Q: What are the target and the starting binder?

A: The target is interleukin-1 from Jaculus jaculus: MCSLPMARYYIIKDADQKSLYIRDGHLLVGDPDSDNCSAEKICVLPNRGLDRTKVPIFLGIQGGSRCLACVKTREGPSLQLEDVNIEDLYKGGEQATRFTFFQSSLGSAFRLEAAAFPGWFLCGPSEPQQPVQLTKDSEPLAHTEFYFEQSR

The starting design is a 67-residue minibinder: MKPYAKMLEYLEPRVEKSGNEELYRLFDEADYIFWEIVLEKPQQQERERKLREMIRLMIRIIEILAQ

Co-folded model of the target and the binder:
Amino acid sequence: MCSLPMARYYIIKDADQKSLYIRDGHLLVGDPDSDNCSAEKICVLPNRGLDRTKVPIFLGIQGGSRCLACVKTREGPSLQLEDVNIEDLYKGGEQATRFTFFQSSLGSAFRLEAAAFPGWFLCGPSEPQQPVQLTKDSEPLAHTEFYFEQSR
Amino acid sequence: MKPYAKMLEYLEPRVEKSGNEELYRLFDEADYIFWEIVLEKPQQQERERKLREMIRLMIRIIEILAQ
Repeated sequence: MCSLPMARYYIIKDADQKSLYIRDGHLLVGDPDSDNCSAEKICVLPNRGLDRTKVPIFLGIQGGSRCLACVKTREGPSLQLEDVNIEDLYKGGEQATRFTFFQSSLGSAFRLEAAAFPGWFLCGPSEPQQPVQLTKDSEPLAHTEFYFEQSR
Repeated sequence: MKPYAKMLEYLEPRVEKSGNEELYRLFDEADYIFWEIVLEKPQQQERERKLREMIRLMIRIIEILAQ
């Protein structure tokens, strides 16, 4: 608690240069220009309550006022957007697990594993302009590789 | 990056117990560099420069703790 962690902002793209962006309150993967949108600046903040070697992070949108959360639904693990200030998550410890992703390197790309659901990863489906989702590692057509671009 | 993460994990509680504001600033700066490297994947030359600075900061923390 010496000081507050500093958030960083990235444009997140997949291997096909499709970007994460917001349309009508939904986080999509695709070409934002086709929807008269801009790529979303994703707010990234470390989860200092967990082992650094796992690269635990929170992901926010709209300046960190909403965060990506991994929750169990009747259909299984699902990605949702919750109205939580990302800066408040550093206080939460174990209660922050649904907001935590483990970032791992894969070549020059990253994968984002849901801490709440081991073996489930953030993905964009093949079809453009579709919601970002969670998928099992075993899904061969899922696009789980992302690139972080500085948005400064 | 595992060795650097382990060193930060080792230093963090010692810095927190110290009550020393200079140590807080040094640690936060080293930790900030750690996250820059892992999140941004800088090119080799820039990565090496950042690692040298992080190491310098961690050595300085150790020196002060040893006083």

Q: Where do they meet?

A: The binder's first two helices and the following loop face a site that includes the target's basic Arg8, Arg48 and Arg52, acidic Asp51, hydrophobic Pro46 and Val55, and aromatic Tyr10 and Phe110. All structures and outcomes here are computed and would need experiments to confirm them.

Q: How does asparagine in place of the binder's Glu40 rate?

A: Beneficial, the predictions say. This second-helix position gives up a salt bridge to target Arg8, keeps its hydrogen bond to Tyr10 and adds one to Gln150. A short, neutral amide seems to suit these polar partners. The variant becomes the current lead.

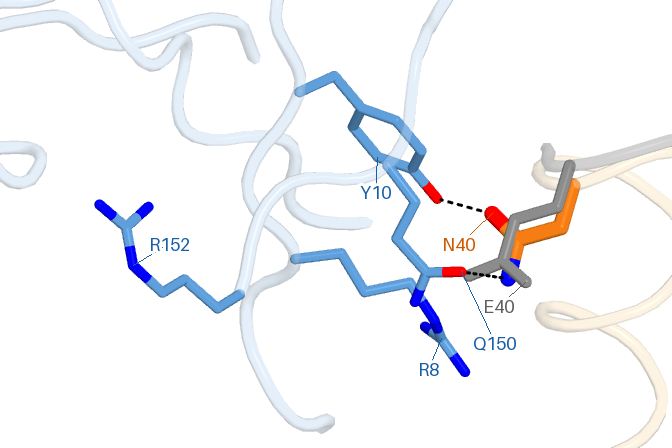
Asparagine (orange) in place of Glu40 (gray), with target Arg8, Tyr10 and Gln150 in blue. Each close-up shows one of several predicted models, with close polar atoms joined by dashes; the description keeps to bonds found in a majority of the models.

Q: True or false: arginine in place of Lys41 weakens binding.

A: False; predicted binding strengthens, and arginine is kept. Both loop residues hydrogen-bond to the target's Gly107 and Ser108 backbone and lie against Phe110. Arginine actually loses a bond to Ala109, so the contacts don't explain the gain.

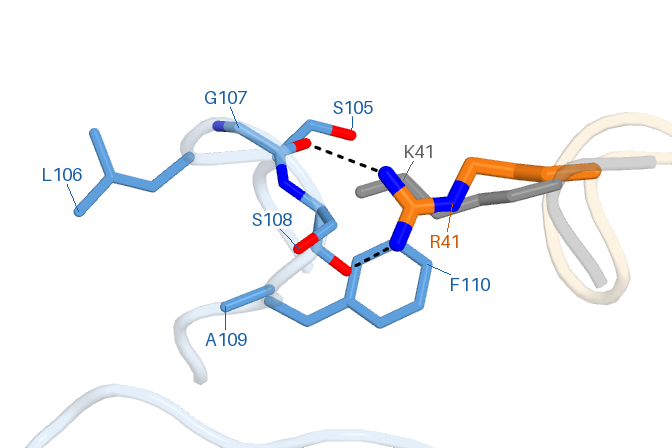
Arginine in place of Lys41, with target Ser105 through Phe110.

Q: Which way does binding move with asparagine in place of Glu9 and tyrosine in place of Trp35?

A: Upward, as modelled, and both carry forward. On the first helix, Glu9 sits near the like-charged target Asp51, whereas asparagine hydrogen-bonds to Asp51 and Arg52. Tyrosine keeps tryptophan's contact with target Pro46 but loses Arg52 and Val55. Relieved repulsion is a plausible cause, though neither replacement is isolated.

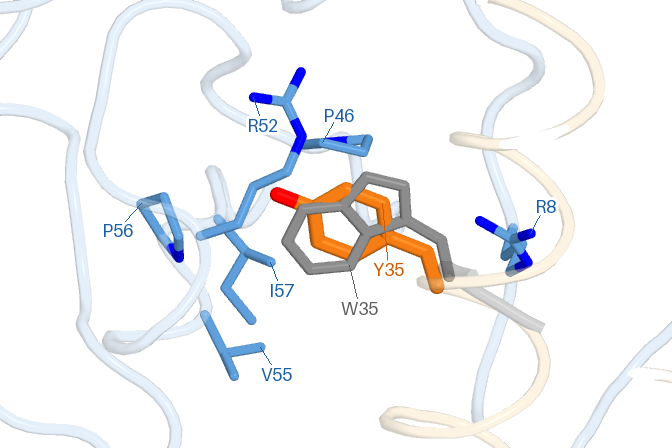
Tyrosine in place of Trp35, with target Pro46, Arg52 and Val55.

Q: Is binding better with arginine in place of Ala5 and threonine in place of Glu16?

A: No, it is predicted to be far worse, with no reliable docking arrangement. In the current lead, Ala5 nestles against target Arg52 and Thr53, and Glu16 pairs with target Lys91. A bulky cation may fit poorly beside Arg52, but either replacement could contribute.

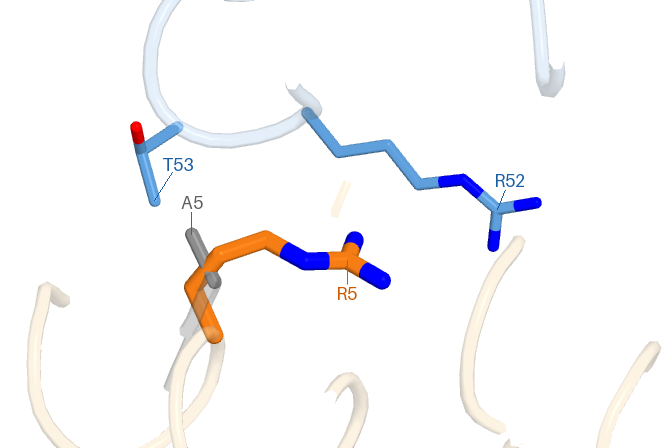
Arginine in place of Ala5, with target Arg52 and Thr53.

Q: Does valine in place of both Glu12 and Asp28, with alanine in place of Glu36, weaken binding?

A: No, computed binding looks unaffected, and the current lead stays. Salt bridges to target Arg52, Arg48 and Arg8 disappear. Val28 and binder Tyr32 now touch target Pro5, and Tyr24 hydrogen-bonds to target Arg48, which may compensate.

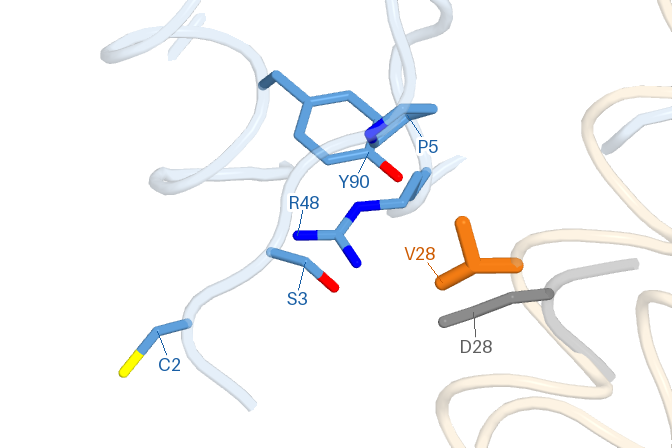
Valine in place of Asp28, with target Pro5, Arg48 and Tyr90.

Q: How would you rate asparagine in place of both Ala5 and Phe34, with aspartate in place of Tyr32?

A: Harmful, by prediction. Asn5 keeps alanine's contacts. Asp32 trades contact with target Arg8 for a salt bridge to Arg48, while Asn34 only grazes the target Arg52 that phenylalanine rests against. Losing aromatic surface may be costly, though binder Asn9 also loses hydrogen bonds.

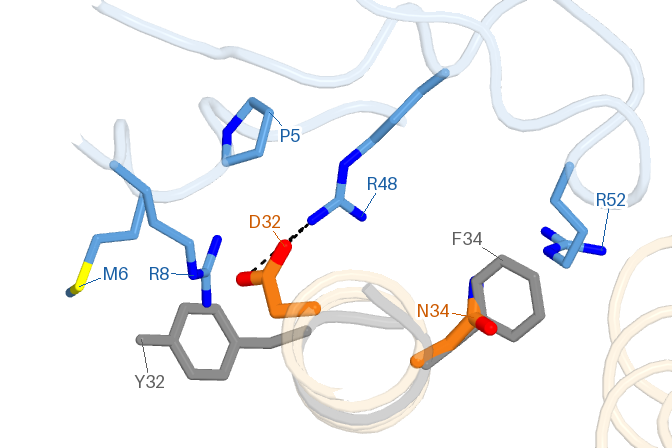
Aspartate in place of Tyr32 and asparagine in place of Phe34, with target Arg8, Arg48 and Arg52.

Q: True or false: valine in place of Glu12, by itself, makes a weaker binder.

A: False; predicted binding barely shifts, and Glu12 stays. Its salt bridge to target Arg52 seems dispensable, perhaps because binder Tyr35 now leans on that arginine.

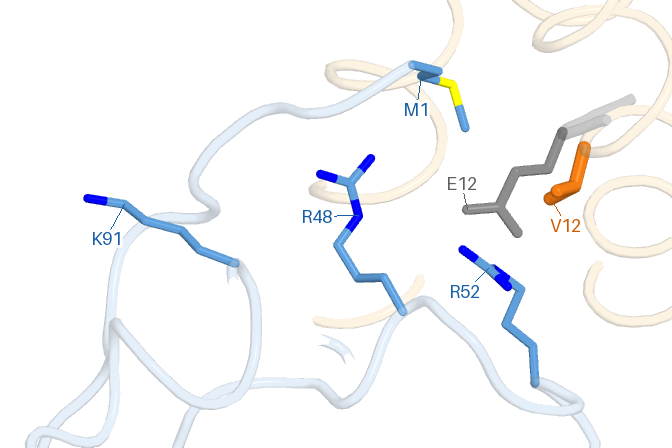
Valine in place of Glu12, with target Arg48 and Arg52.

Q: Where does binding go with lysine in place of Asn9 and aspartate in place of Phe34?

A: Steeply downward in the predictions, which cannot place the binder with confidence. The variant removes both the amide that bonds to target Asp51 and Arg52 and the ring that lies against Arg52. Their separate costs are unknown.

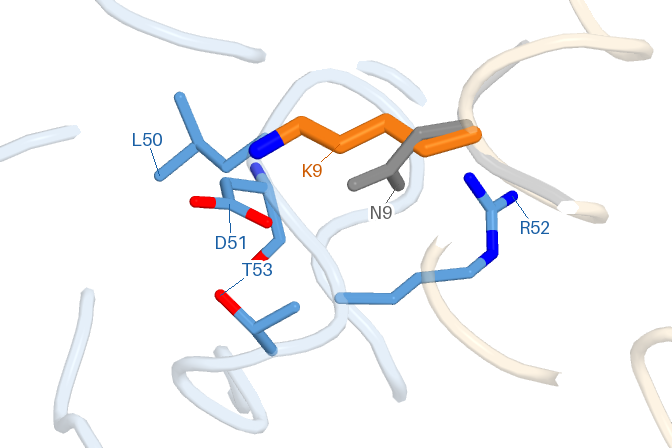
Lysine in place of Asn9, laid onto the earlier design's pose, with target Asp51 and Arg52.

Q: Does the binder do better with methionine in place of Glu16?

A: No, expected binding is about the same, so Glu16 remains. Methionine loses the salt bridge to target Lys91 and finds no lasting partner, suggesting that this pairing adds little here.

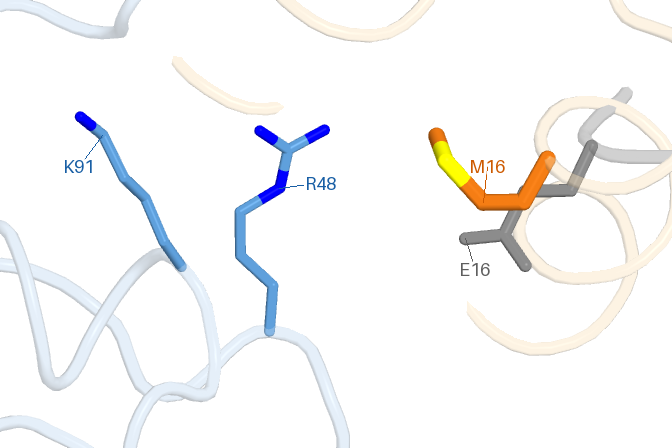
Methionine in place of Glu16, with target Arg48 and Lys91.

Q: Does alanine in place of Glu16, with methionine in place of Arg41, weaken binding?

A: Yes, sharply, as computed. Ala16 loses target Lys91. Met41 still touches target Phe110 but cannot hydrogen-bond to the Gly107 and Ser108 backbone. Since position 16 tolerates methionine, losing arginine is the likelier cause.

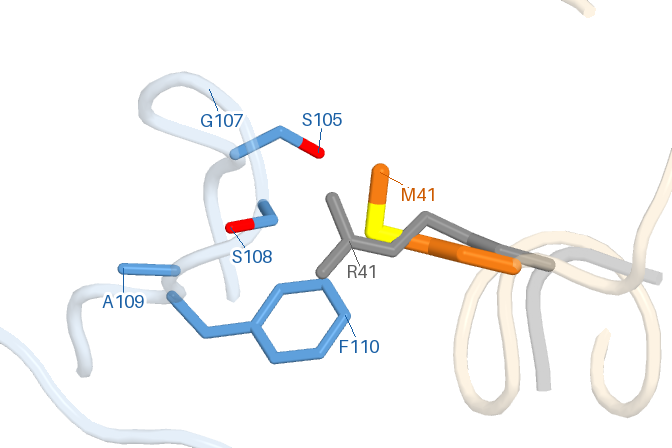
Methionine in place of Arg41, with target Gly107, Ser108 and Phe110.

Q: What is your rating for valine in place of Lys6, glutamine in place of Leu8 and serine in place of Glu12?

A: Very harmful, according to the predictions. Val6 loses target Thr53, and Ser12 loses the bridge to target Arg52. Gln8 adds hydrogen bonds to Arg52, where leucine offers nonpolar contact, but binder Ala5 loses Arg52 and Thr53. The first helix may sit less well despite the new bonds.

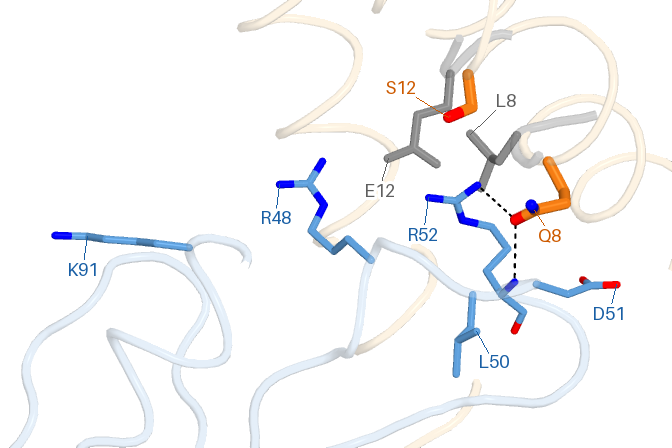
Glutamine in place of Leu8 and serine in place of Glu12, with target Arg48, Asp51 and Arg52.

Q: True or false: arginine in place of Glu22, aspartate in place of Tyr24 and alanine in place of Glu36 weaken binding.

A: False; modelled binding strengthens, and all three join the current lead. Position 22 has no lasting target contact either way, and Ala36 gives up the bridge to target Arg8. Unlike tyrosine, Asp24 forms salt bridges with target Arg48 and Lys91, and binder Glu16 also reaches Arg48. Matching this basic patch probably helps, though Asp24 is not tested alone.

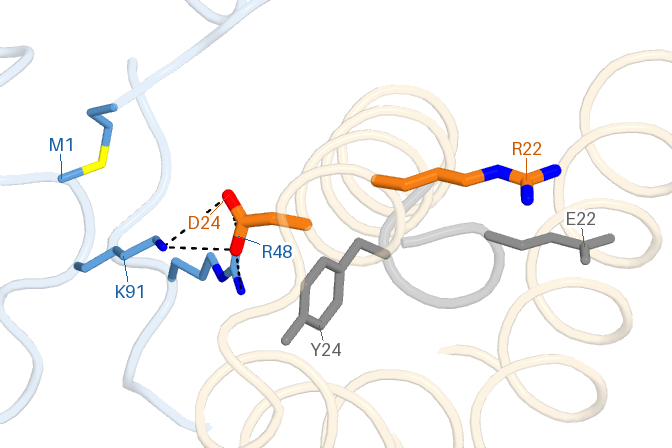
Aspartate in place of Tyr24 and arginine in place of Glu22, with target Arg48 and Lys91.

Q: In which direction does binding move with aspartate in place of Asn9 and phenylalanine in place of Tyr32?

A: Far downward, by prediction. Phe32 keeps tyrosine's contacts with target Met6 and Arg8. Asp9 bridges to target Arg52 but puts negative charge back beside Asp51, making it the likelier cause. Binder Asp24 also loses its salt bridges.

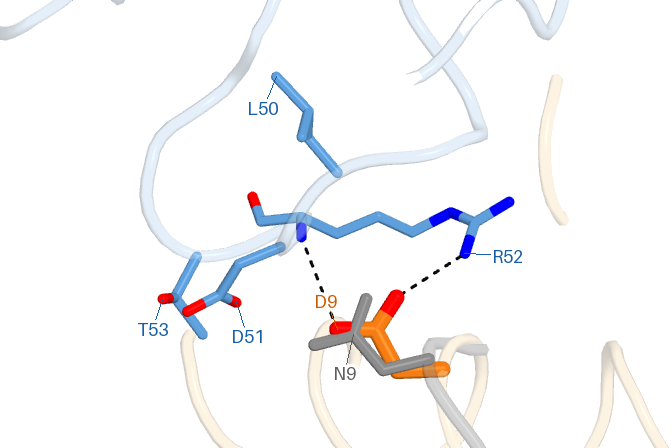
Aspartate in place of Asn9, with target Asp51 and Arg52.

Q: Is the target bound better with arginine in place of Lys6, lysine in place of Tyr32 and aspartate in place of Asn40?

A: No, predicted binding is much worse. Position 6 only brushes target Thr53 either way. Lys32 puts positive charge near target Arg8, while Asp40 bridges to Arg8 and keeps the Tyr10 hydrogen bond. Repulsion at 32 may hurt, and an acid at 40 may too, given how glutamate fares there.

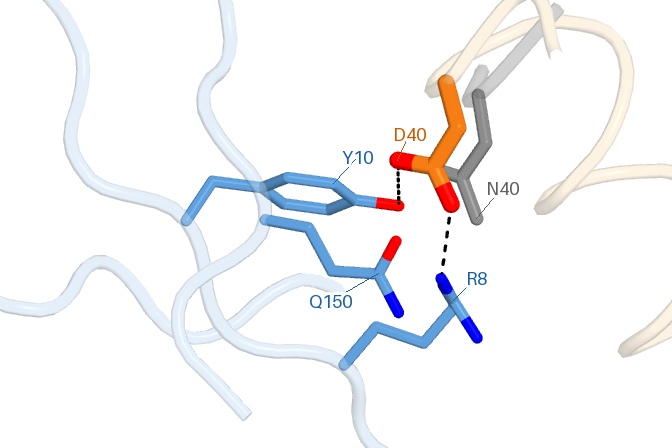
Aspartate in place of Asn40, with target Arg8, Tyr10 and Gln150.

Q: Does aspartate in place of Glu16, with serine in place of Arg41, weaken binding?

A: Yes, greatly, in the predictions. Asp16 loses target Arg48 and Lys91, as does binder Asp24. Ser41 loses arginine's hydrogen bonds to target Ser105 and Ser108 and hardly reaches Phe110. Both side chains may simply be too short.

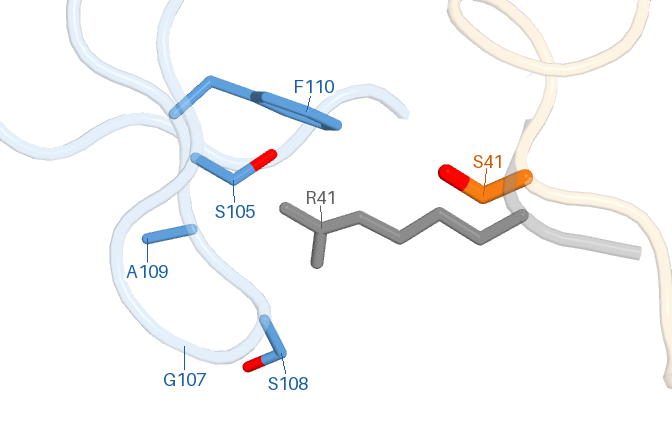
Serine in place of Arg41, with target Ser105, Ser108 and Phe110.

Q: How do glycine in place of Ala5 and isoleucine in place of Leu39 rate?

A: Harmful, as modelled. Ile39 keeps target Tyr10 and adds Gln103 and Phe148, but Gly5 nearly loses touch with target Arg52 and Thr53. Glycine also tends to destabilize helices, which may outweigh the added contacts.

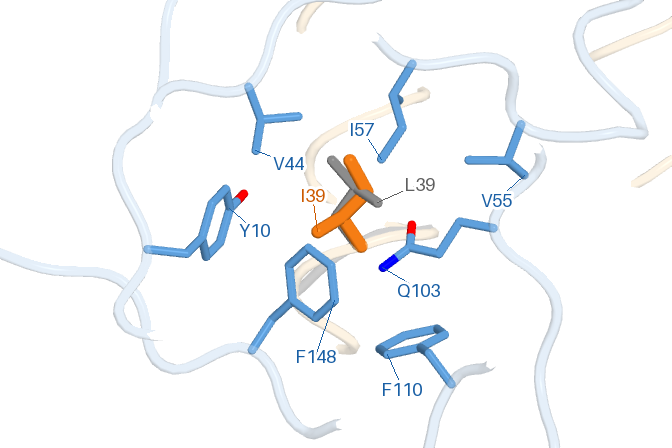
Isoleucine in place of Leu39, with target Tyr10, Gln103 and Phe148.

Q: True or false: arginine in place of Tyr35 makes a weaker binder.

A: True; it is predicted to be far weaker. In the current lead, tyrosine lies against target Pro46, Arg52, Val55 and Ile57. Arginine keeps Pro46 but turns toward Met6 and Arg48, its charge near Arg52, and the binder shifts. A cation appears ill-suited to a hydrophobic patch edged by arginines.

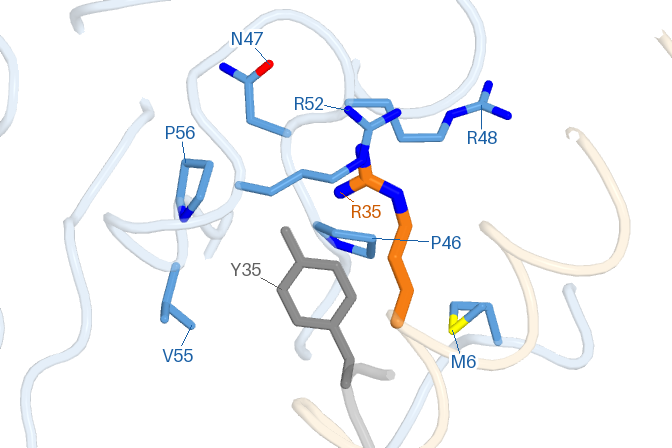
Arginine in place of Tyr35, with target Pro46, Arg48, Arg52 and Val55.

Q: Which way does binding go with histidine in place of Asn40?

A: Downward, as computed. Histidine rests against target Arg8 and loses asparagine's hydrogen bond and contact with Tyr10. The ring probably cannot reproduce the small amide's geometry.

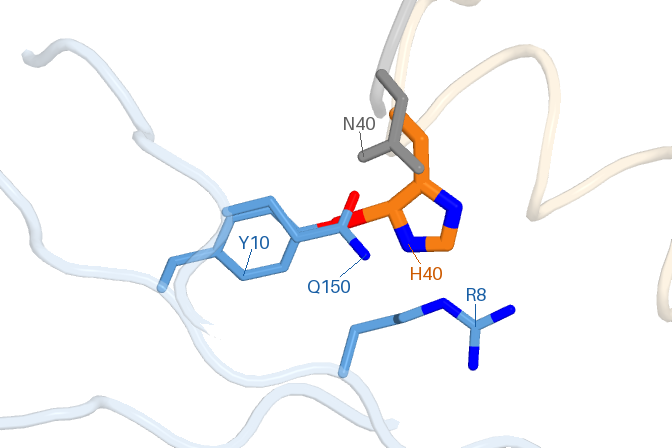
Histidine in place of Asn40, with target Arg8, Tyr10 and Gln150.

Q: Which design is best overall?

A: The current lead, carrying Asn9, Arg22, Asp24, Tyr35, Ala36, Asn40 and Arg41. It is predicted to bind far better than the start, with a confidently modelled interface.

Its sequence is: MKPYAKMLNYLEPRVEKSGNERLDRLFDEADYIFYAIVLNRPQQQERERKLREMIRLMIRIIEILAQ

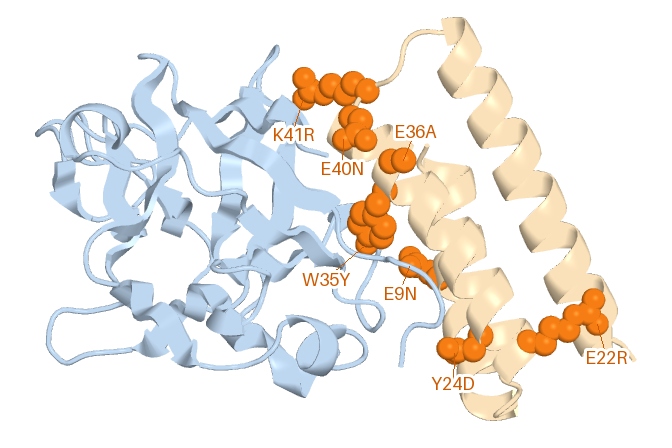
The final complex, with the target pale blue, the binder pale orange and side chains that differ from the start as orange spheres.

Q: What does this target want from a binder?

A: The predictions favor an aromatic at binder position 35 over target Pro46 and Val55, neutral asparagine at 40 beside target Tyr10, and arginine at 41 reaching the target's Ser108 backbone and Phe110. Single replacements support these choices.

Combined replacements suggest the rest. The predictions favor surrounding target Arg52 with the binder's small Ala5, nonpolar Leu8 and aromatic Phe34, with neutral Asn9 bonding to target Asp51. They also favor an aromatic at 32 and acids such as Asp24 facing target Arg48 and Lys91, although the binder's salt bridges from Glu12, Glu16 and Glu36 can be lost in some settings at little cost.

They disfavor arginine at 35 and histidine at 40 and, less certainly, charge at 9, cations at 5 or 32, polar residues at 34, and side chains at 41 that cannot reach and hydrogen-bond to the target's loop.